Side-chain swaps in a nanobody against a Fibrella PKD domain protein

The target was a PKD domain containing protein from Fibrella.

Target sequence: MKQLFALLLLLYSTTGCEPFNLERKNFADCKAPSATVATTVNRLQVNATLTNPNQEFRTIEWDFGDGRSLPQVGTKAAYLYDRPGTYTVRAKLTTVCSQTTTASRTVSVTE

Starting nanobody, numbered sequentially along the chain: QVQLVESGGGLVQPGRSLRLSCAASGYSISEYGTAWYRQAPGKQRELVASITDYGYTNYADSVKGRFTISRDNGKNTVYLQMNSLKPEDTAVYYCNVGGYRYWGQGTQVTVSS

Predicted structure:
């Protein structure tokens, strides 16, 4: 019966030996994340951009440092502060390998 | 001025599907990431699904495999396809861009027999 050979092939394919074609990432192939935060400021509004990324990140989450912003996603974010002051804008970057880093920039906003 | 309008909510039985829409005006969804959040009574608003301006998607663990976020840049609209709905998915669903400045009014999803 040829069914036993099919079961053995399935067992081998579950050991992490990819026979072909599916790209499998491992930790040796994963680049540590890096990027820079650039900002422009117009009164209470800040536009933030992720610059010089070393890869396309799986997630990019922005925190505008005022204790009340919900995370924004993507390479660009815009935020309107309620009050003038100095804030730290942070981008949390996550790779497809689940590595994380944070890039940040301090901004001063005025009315 | 920026506006976001959510639609597509309703009352459905467990195991059924809904498709939510978020129509945007006053900005282009292709330039910014967009996310769906939900808020159940007595709970904090939580991230459900997001799509970056690169097109990468991410999902809360509780919805992975059941929900799909997508967008149509020509219609300036973001969608949330919600399959295999559970009572725990009952909430007001919001789309968001640009922090709390660019929130819609939300659309109610109720999953109940």
């Amino acid at each position: 019966m040829k069914q036993l050979f099919a079961l053995l092939l399935l067992l081998y394919s579950t050991t992490g030996c990819e026979p072909f074609n599916l790209e499998r990432k491992n930790f040796a192939d994963c680049k540590a994340p890096s990027a820079t935060v650039a900002t422009t400021v117009n009164r209470l509004q800040v536009n933030a951009t992720l610059t010089n990324p070393n890869q396309e990140f799986r997630t990019i989450e922005w925190d505008f440092g005022d204790g009340r912003s919900l995370p924004q996603v993507g390479t660009k974010a815009a935020y309107l502060y309620d009050r003038p002051g100095t804030y730290t804008v942070r981008a949390k970057l996550t790779t497809v390998c689940s590595q994380t880093t944070t890039a940040s920039r301090t901004v001063s906003v005025t009315e | 001025q920026v506006q976001l309008v959510e639609s597509g909510g309703g009352l459905v039985q467990p195991g059924r599907s809904l498709r939510l829409s978020c129509a945007a005006s006053g900005y282009s969804i292709s330039e910014y990431g967009t996310a769906w959040y939900r808020q159940a009574p007595g709970k904090q608003r939580e991230l459900v699904a997001s799509i970056t301006d690169y097109g990468y998607t991410n999902y809360a663990d509780s919805v992975k495999g059941r929900f799909t976020i997508s967008r149509d840049n020509g219609k300036n609209t973001v969608y949330l396809q919600m399959n295999s709905l559970k009572p725990e998915d009952t909430a007001v669903y919001y789309c968001n861009v640009g922090g709390y400045r660019y929130w819609g009014q939300g659309t109610q999803v109720t999953v109940s027999s």

All structures and binding effects described here were computed, and only experiments could confirm them.

The first step was Y32→F + Y54→L. In the binder's CDR1, Y32 lay against target K76 and A77, while Y54 in CDR2 touched target E56, I60 and T75. What the pair did, in the prediction, was reduce binding, so the starting design remained the parent, the best design so far and the basis for the next step. The variant could not be placed reliably on the target. Both swaps removed a hydroxyl and one also removed a ring, but which loss mattered was unclear.

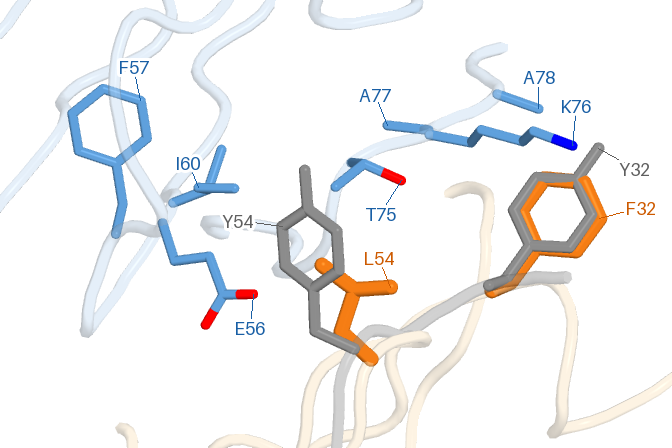
Y32→F + Y54→L near target E56, I60, T75, K76 and A77, with old side chains gray, new ones orange and target residues blue. In every panel, a dashed line is a polar contact in that particular model; the text follows the consensus of the predictions, so the two can differ.

Next came D53→E + T57→Q, both in CDR2. Binder D53 touched target G74 and hydrogen-bonded to T75, including its backbone, while binder T57 bonded through its own backbone to target R58. In predicted binding, the pair made the binder superior to the parent, and both swaps were carried forward. The new residues kept the same contacts. Binder N58 gained a hydrogen bond to target R58, and binder Y54 lost touch with target I60. The longer side chains may have let the loop settle more comfortably, though neither could be credited alone.

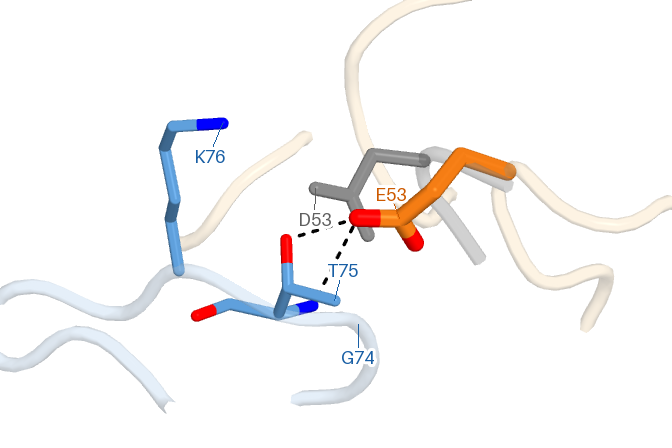
D53→E beside target G74, T75 and K76.

The third step combined A35→F + Y56→K. Binder A35 only grazed target V73, whereas binder Y56 rested on target E56, F57, R58 and V96. Under these swaps, modelled binding was worse. The binder adopted a different pose, in which F35 met target Q45, N47 and A78 and K56 found no lasting partner. A flexible lysine probably could not replace the broad face of the ring, and the added bulk at 35 may also have displaced the binder.

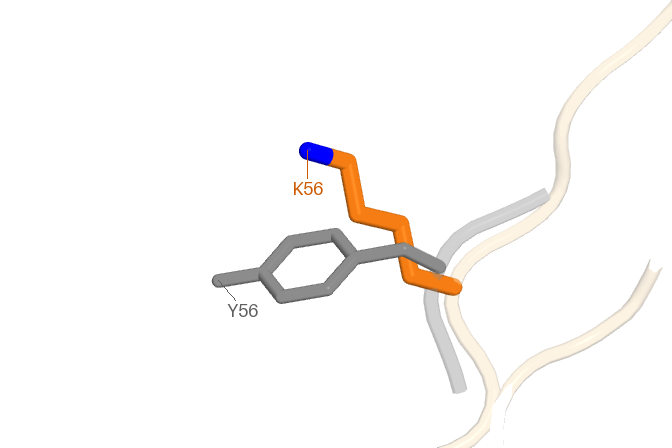
Y56→K, with the old binder laid onto the new pose and no target residue close enough to be drawn.

In G33→M + Q57→K + N58→W, binder G33 had sat at the edge of target V73 and G74. Binder Q57 and N58 had both hydrogen-bonded to target R58, with N58 also touching target T59. The trio was expected to weaken the complex greatly, and no dependable pose emerged. Crowding at 33, a positive charge near the target's arginine and the loss of asparagine's amide were all plausible causes.

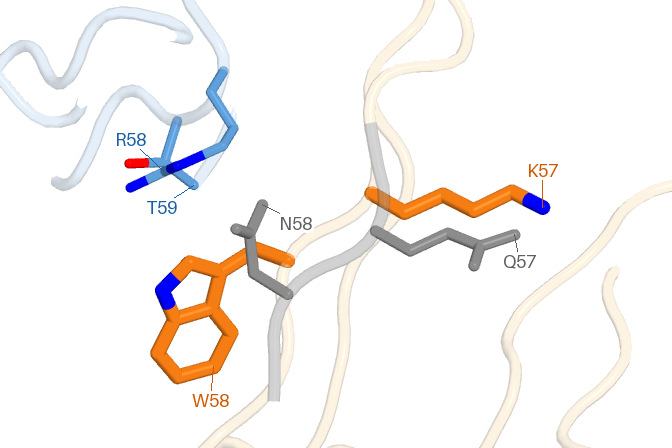
N58→W + Q57→K beside target R58 and T59.

S50→L + G99→D altered two small binder residues. S50 in CDR2 lay against target V73, and G99 in CDR3 skirted target Q72, K76, A77 and A78. With these swaps in place, predicted binding fell sharply, and the docking arrangement became uncertain. Leucine may have been too large for the space beside target V73, or aspartate may have been costly to bury.

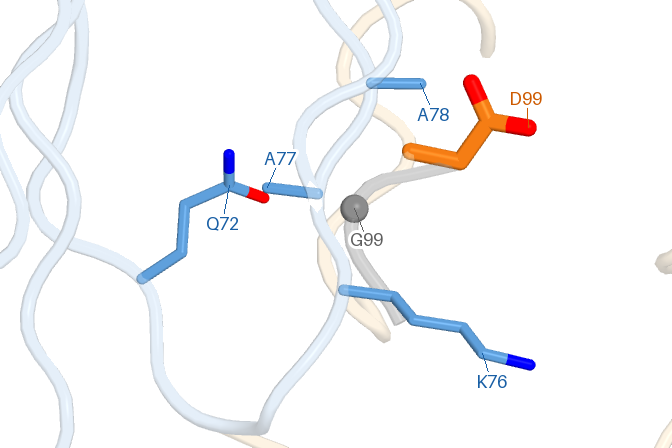
G99→D near target Q72, K76, A77 and A78.

The sixth step was E53→D + Y54→E. Binder E53 held target G74 and T75, and the ring of binder Y54 leaned on target E56. What these swaps did, by computation, was reduce binding severely. D53 kept the hydrogen bonds to target T75, but E54 put a negative charge close to target E56. Binder Y56 lost target V96 and binder Q57 lost its bond to target R58, although CDR3 gained backbone bonds to target Q72 and A78. Since the starting design had accommodated D53, charge repulsion and the missing ring at 54 seemed the larger problem.

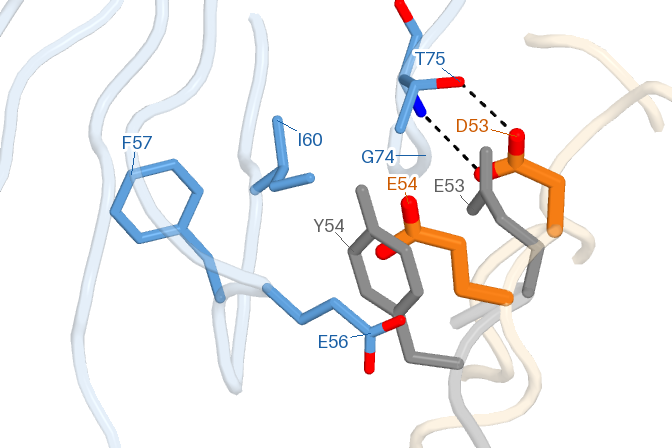
E53→D + Y54→E near target E56, F57, I60, G74 and T75.

Y54→F + N58→V changed the binder's ring beside target E56 and the amide that bonded to target R58 and touched T59. In terms of predicted binding, the result was far inferior to the parent. No trustworthy pose was found. Both swaps stripped polar groups from the interface, and valine's inability to form the side-chain hydrogen bonds of asparagine offered one likely reason.

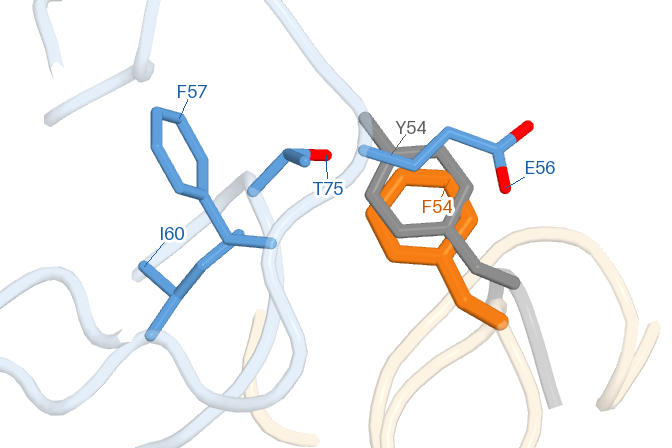
Y54→F near target E56, F57, I60 and T75.

E31→D + T52→L involved two binder residues with only marginal contacts, E31 with target K76 and T52 with target F57 and R58. Under this pair, computed binding was better, and the variant became the parent. L52 nestled against target T59, I60 and V73, and the backbone of D31 bonded to target K76. Binder Y54 now touched target F57 and bonded to its backbone, while hydrogen bonds from binder N58 to target R58 and from binder R101 to target Q45 were lost. Leucine plausibly filled a largely nonpolar patch that threonine had not reached, though it was not tested alone.

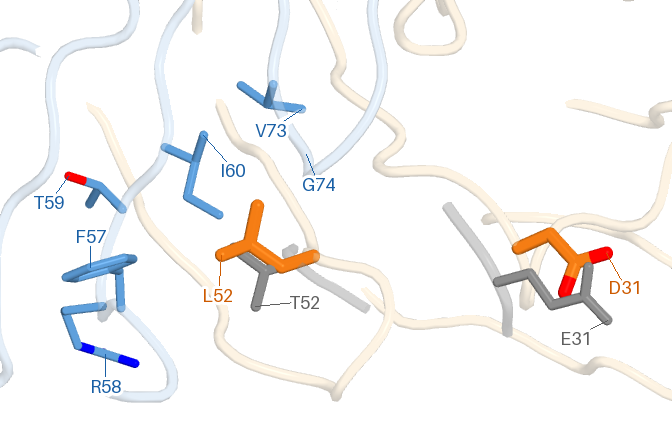
T52→L + E31→D, with target F57, R58, T59, I60, V73 and G74.

The ninth step, G33→T + G98→A, enlarged two binder glycines. G33 brushed target V73 and G74, and G98 brushed target Q72, V73, K76 and A77. The swaps were expected to weaken the complex. T33 pressed on target V73 and G74, while A98 made only faint contact. Binder N58 regained a bond to target R58, but binder D31, S50 and L52 lost their contacts with target K76, V73 and T59, respectively. The branched threonine may have propped the surfaces apart.

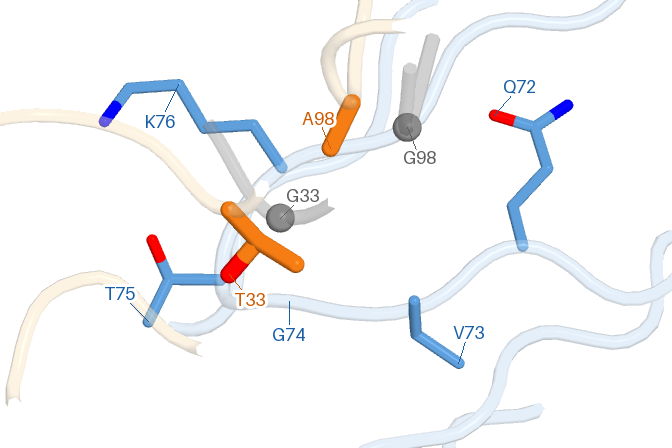
G33→T + G98→A near target Q72, V73, G74, T75 and K76.

G33→V + T34→S changed the same glycine and its binder neighbor, which was only loosely in touch with target V73. With these in place, modelled binding fell steeply. V33 lay against target V73 and G74, S34 made no stable contact, and binder D31, S50 and L52 lost the same contacts as in the previous step. That repetition suggested that a side chain branching close to the backbone at 33 wedged its neighbors away from the target.

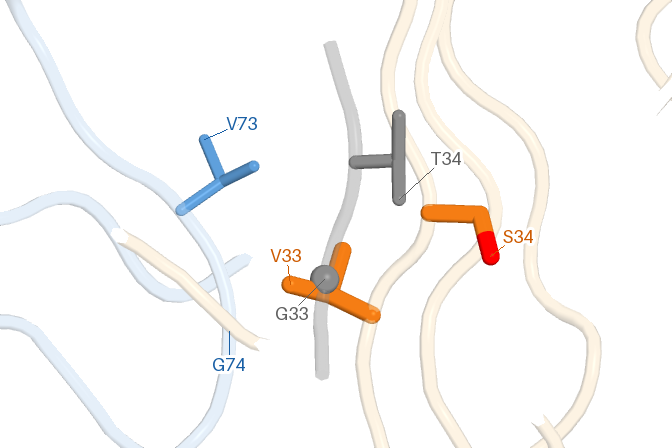
G33→V + T34→S beside target V73 and G74.

Next was L52→E + Y56→L. Binder L52 covered target T59, I60 and V73, and binder Y56 spanned target E56, F57, R58 and V96. What the pair did, according to the model, was cut binding drastically, leaving no credible pose. A carboxylate was probably ill suited to the nonpolar patch at 52, and leucine lacked the reach and flat face of tyrosine at 56.

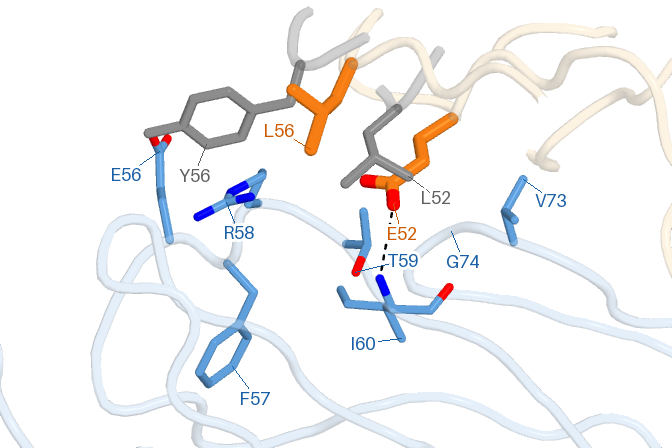
L52→E + Y56→L near target E56, F57, R58, T59, I60 and V73.

G99→F + R101→K lay in the binder's CDR3, where G99 passed lightly over target Q72, K76, A77 and A78 and R101 touched target L80. In predicted binding, the variant was about on par with the parent, which was retained. F99 only skimmed target K76, A77 and A78, and K101 kept the contact with target L80. The new ring apparently found no pocket to fill.

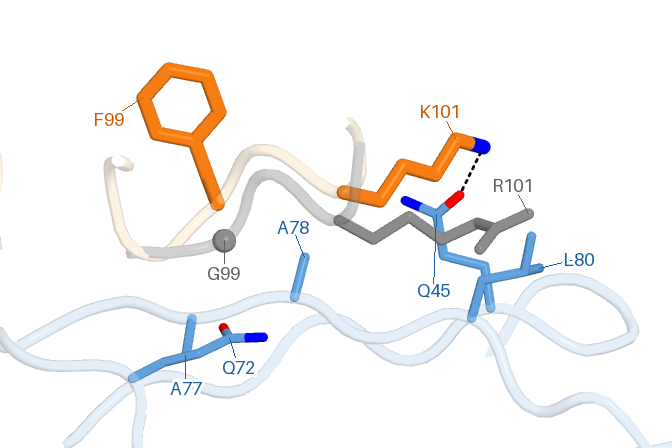
G99→F + R101→K near target Q45, Q72, A77, A78 and L80.

The thirteenth step was E53→D + Y54→E + Q57→T. Binder E53 bonded to target T75 and the backbone of binder Q57 to target R58, while binder Y54 touched target E56 and F57 and bonded to the latter's backbone. Under these swaps, predicted binding was much worse, and the binder's placement was unresolved. The changes undid the second step and again set an acid where it would probably face target E56.

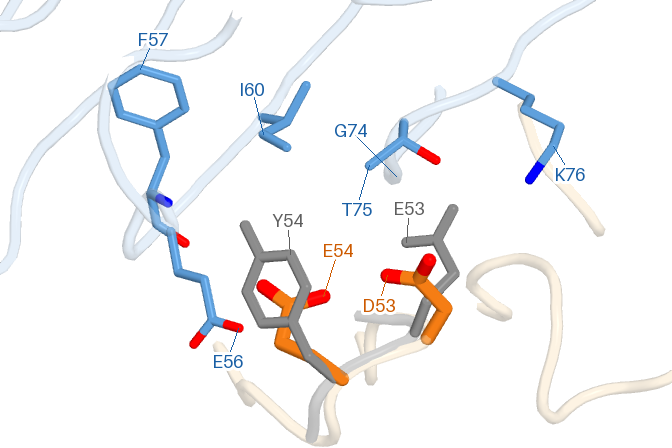
E53→D + Y54→E, with the variant laid onto the earlier design's pose, near target E56, F57, I60, G74 and T75.

L52→S + Y54→E replaced the binder's leucine on target T59, I60 and V73 and its tyrosine on target E56 and F57. The pair was expected to weaken the complex substantially. S52 held no lasting contact, E54 sat against the like-charged target E56, and binder N58 lost its bond to the backbone of target R58. Lost nonpolar contact and repulsion probably added together.

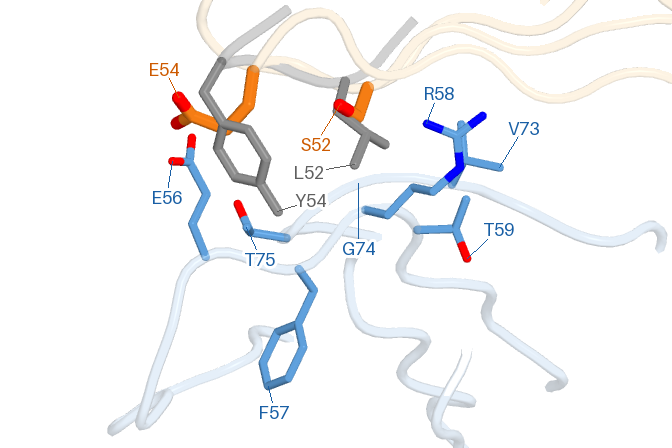
L52→S + Y54→E near target E56, F57, R58, T59 and V73.

Y54→F + Y56→Q changed both binder tyrosines facing target E56 and F57, of which Y56 also reached target R58 and V96. With these swaps in place, computed binding fell. F54 still touched target E56 but had no hydroxyl to offer the backbone of target F57, and Q56 retained only target R58. Backbone-mediated bonds from binder Q57 and N58 to target R58 also disappeared, suggesting that the tyrosines helped hold the adjoining stretch of CDR2 in position.

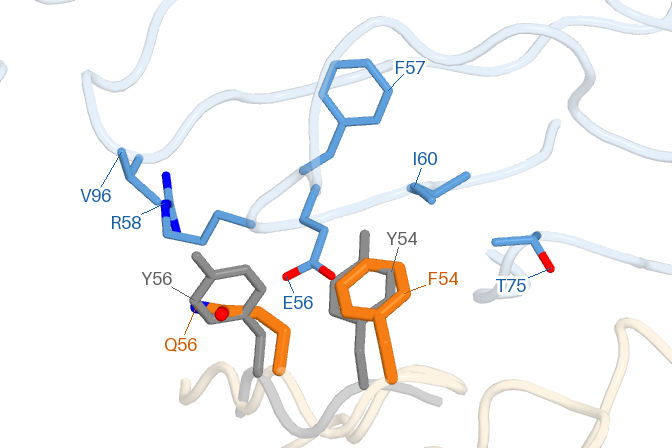
Y54→F + Y56→Q near target E56, F57, R58 and V96.

In S50→K + L52→M + G99→S, binder S50 had touched target V73, binder L52 had covered target T59, I60 and V73, and binder G99 had lain loosely along target Q72 and K76 to A78. What the trio did, in the prediction, was reduce binding heavily. Yet K50 formed a salt bridge with target E61, M52 touched target T59, I60 and G74, and S99 made backbone bonds to target Q72 and A78. Binder D31 lost its bond to target K76, and position 52 lost target V73. These contacts did not explain so large a drop, although crowding at 50 would fit the earlier leucine result.

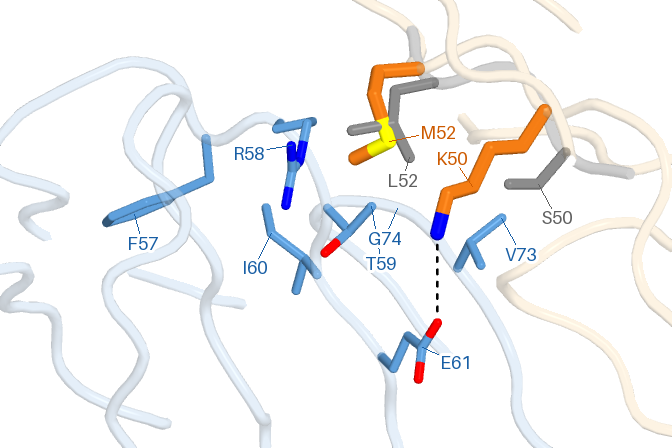
L52→M + S50→K near target T59, I60, E61, V73 and G74.

The next step was D31→A + R101→K. Binder D31 bonded through its backbone to target K76, and binder R101 touched target L80. In terms of modelled binding, the variant was roughly level with the parent and was not adopted. A31 kept the backbone bond, which needed no particular side chain, so the acid at 31 seemed dispensable. K101 stayed on target L80 and added a hydrogen bond to target Q45, without evident benefit.

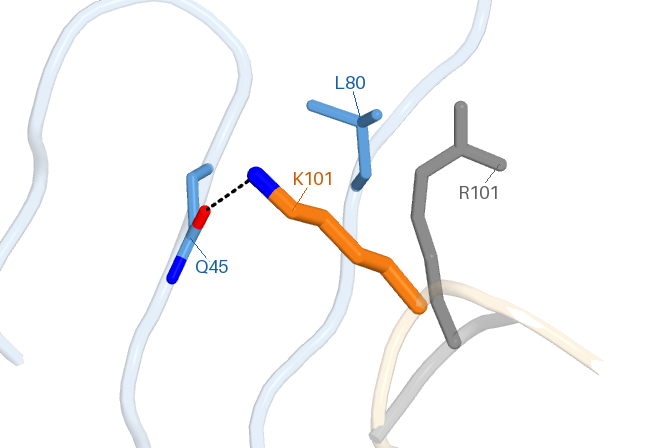
R101→K beside target Q45 and L80.

T34→A + L52→S + Y54→E combined the removal of the binder's light contact with target V73 at 34 with the pair of swaps from the fourteenth step, at positions facing target T59, I60, V73, E56 and F57. Under the three together, predicted binding was far worse, and no pose could be trusted. Alanine at 34 evidently did not compensate for the other two changes.

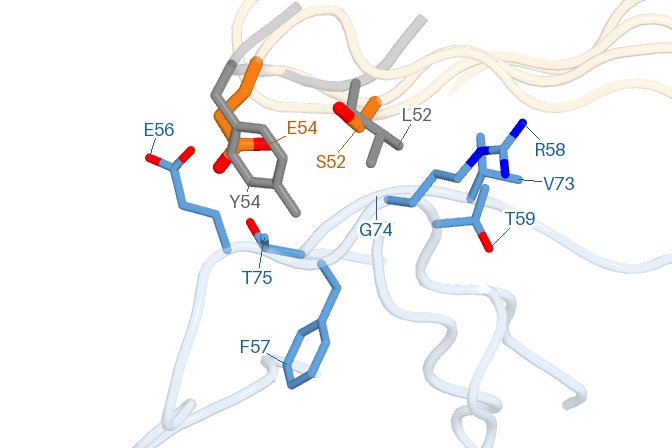
L52→S + Y54→E near target E56, F57, T59, V73 and T75.

In S28→T + G33→S + R101→K, binder S28 had no persistent partner, binder G33 hovered by target V73 and G74, and binder R101 touched target L80. The swaps were expected to strengthen the complex, and all three were kept. T28 remained out of contact, S33 touched target V73 and hydrogen-bonded to its backbone, and K101 lay against target Q45 and bonded to it. Binder N58 regained a bond to target R58. Against this, binder D31 and Y54 lost their bonds to target K76 and F57, and binder L52 lost target I60. Because both earlier variants with K101 had been neutral, the small, unbranched serine was the likeliest contributor, though no variant isolated it.

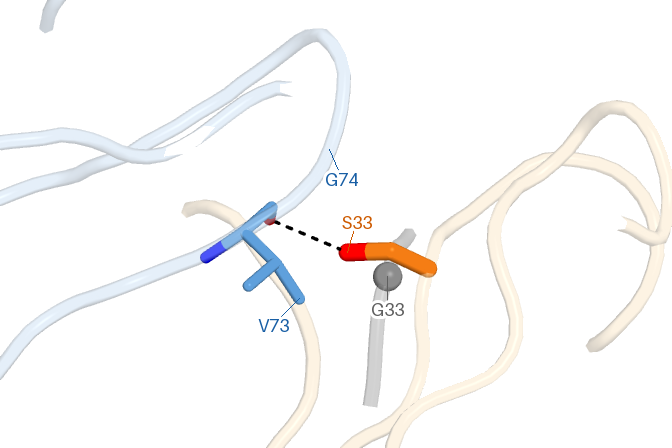
G33→S beside target V73 and G74.

That variant was the best design overall, with a confidently modelled interface and far better predicted binding than the start. It carried S28→T + E31→D + G33→S + T52→L + D53→E + T57→Q + R101→K.

Final sequence: QVQLVESGGGLVQPGRSLRLSCAASGYTISDYSTAWYRQAPGKQRELVASILEYGYQNYADSVKGRFTISRDNGKNTVYLQMNSLKPEDTAVYYCNVGGYKYWGQGTQVTVSS

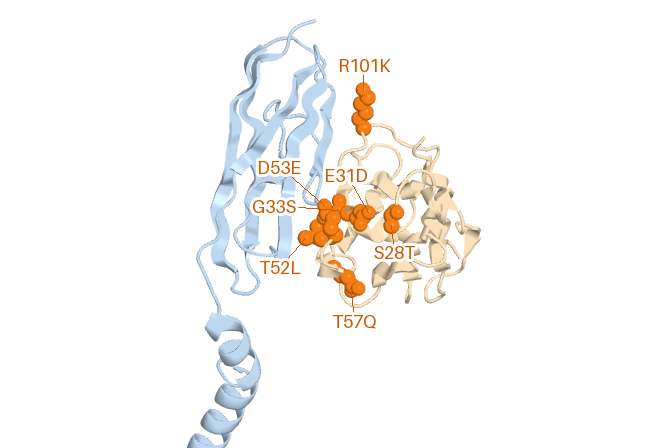
The whole final complex, with the target pale blue, the binder pale orange and side chains that differ from the start as orange spheres.

The predictions favored a binder whose CDR2 carried most of the interface. They favored leucine at 52 against target T59 and V73, glutamate at 53 bonding to target T75, and tyrosines at 54 and 56 covering target E56, F57, I60 and V96. Binder Q57 and N58 supplied hydrogen bonds to target R58, through the backbone at 57 and with an amide side chain at 58. Around target V73 the preference was for small residues, with serine at both 33 and 50. Binder Y32 on target K76, and framework residues Y37, R45 and W103 along target L70 and P71, completed the surface, while binder positions 31, 99 and 101 appeared more tolerant.

The predictions disfavored an acid at binder position 54 facing target E56, the loss of either CDR2 tyrosine, and serine or glutamate at 52. They also disfavored branched or bulky residues at 33, large ones at 50 and nonpolar ones at 58. Since every step combined several swaps, these preferences were inferences, firmest where the same pattern recurred with different partners.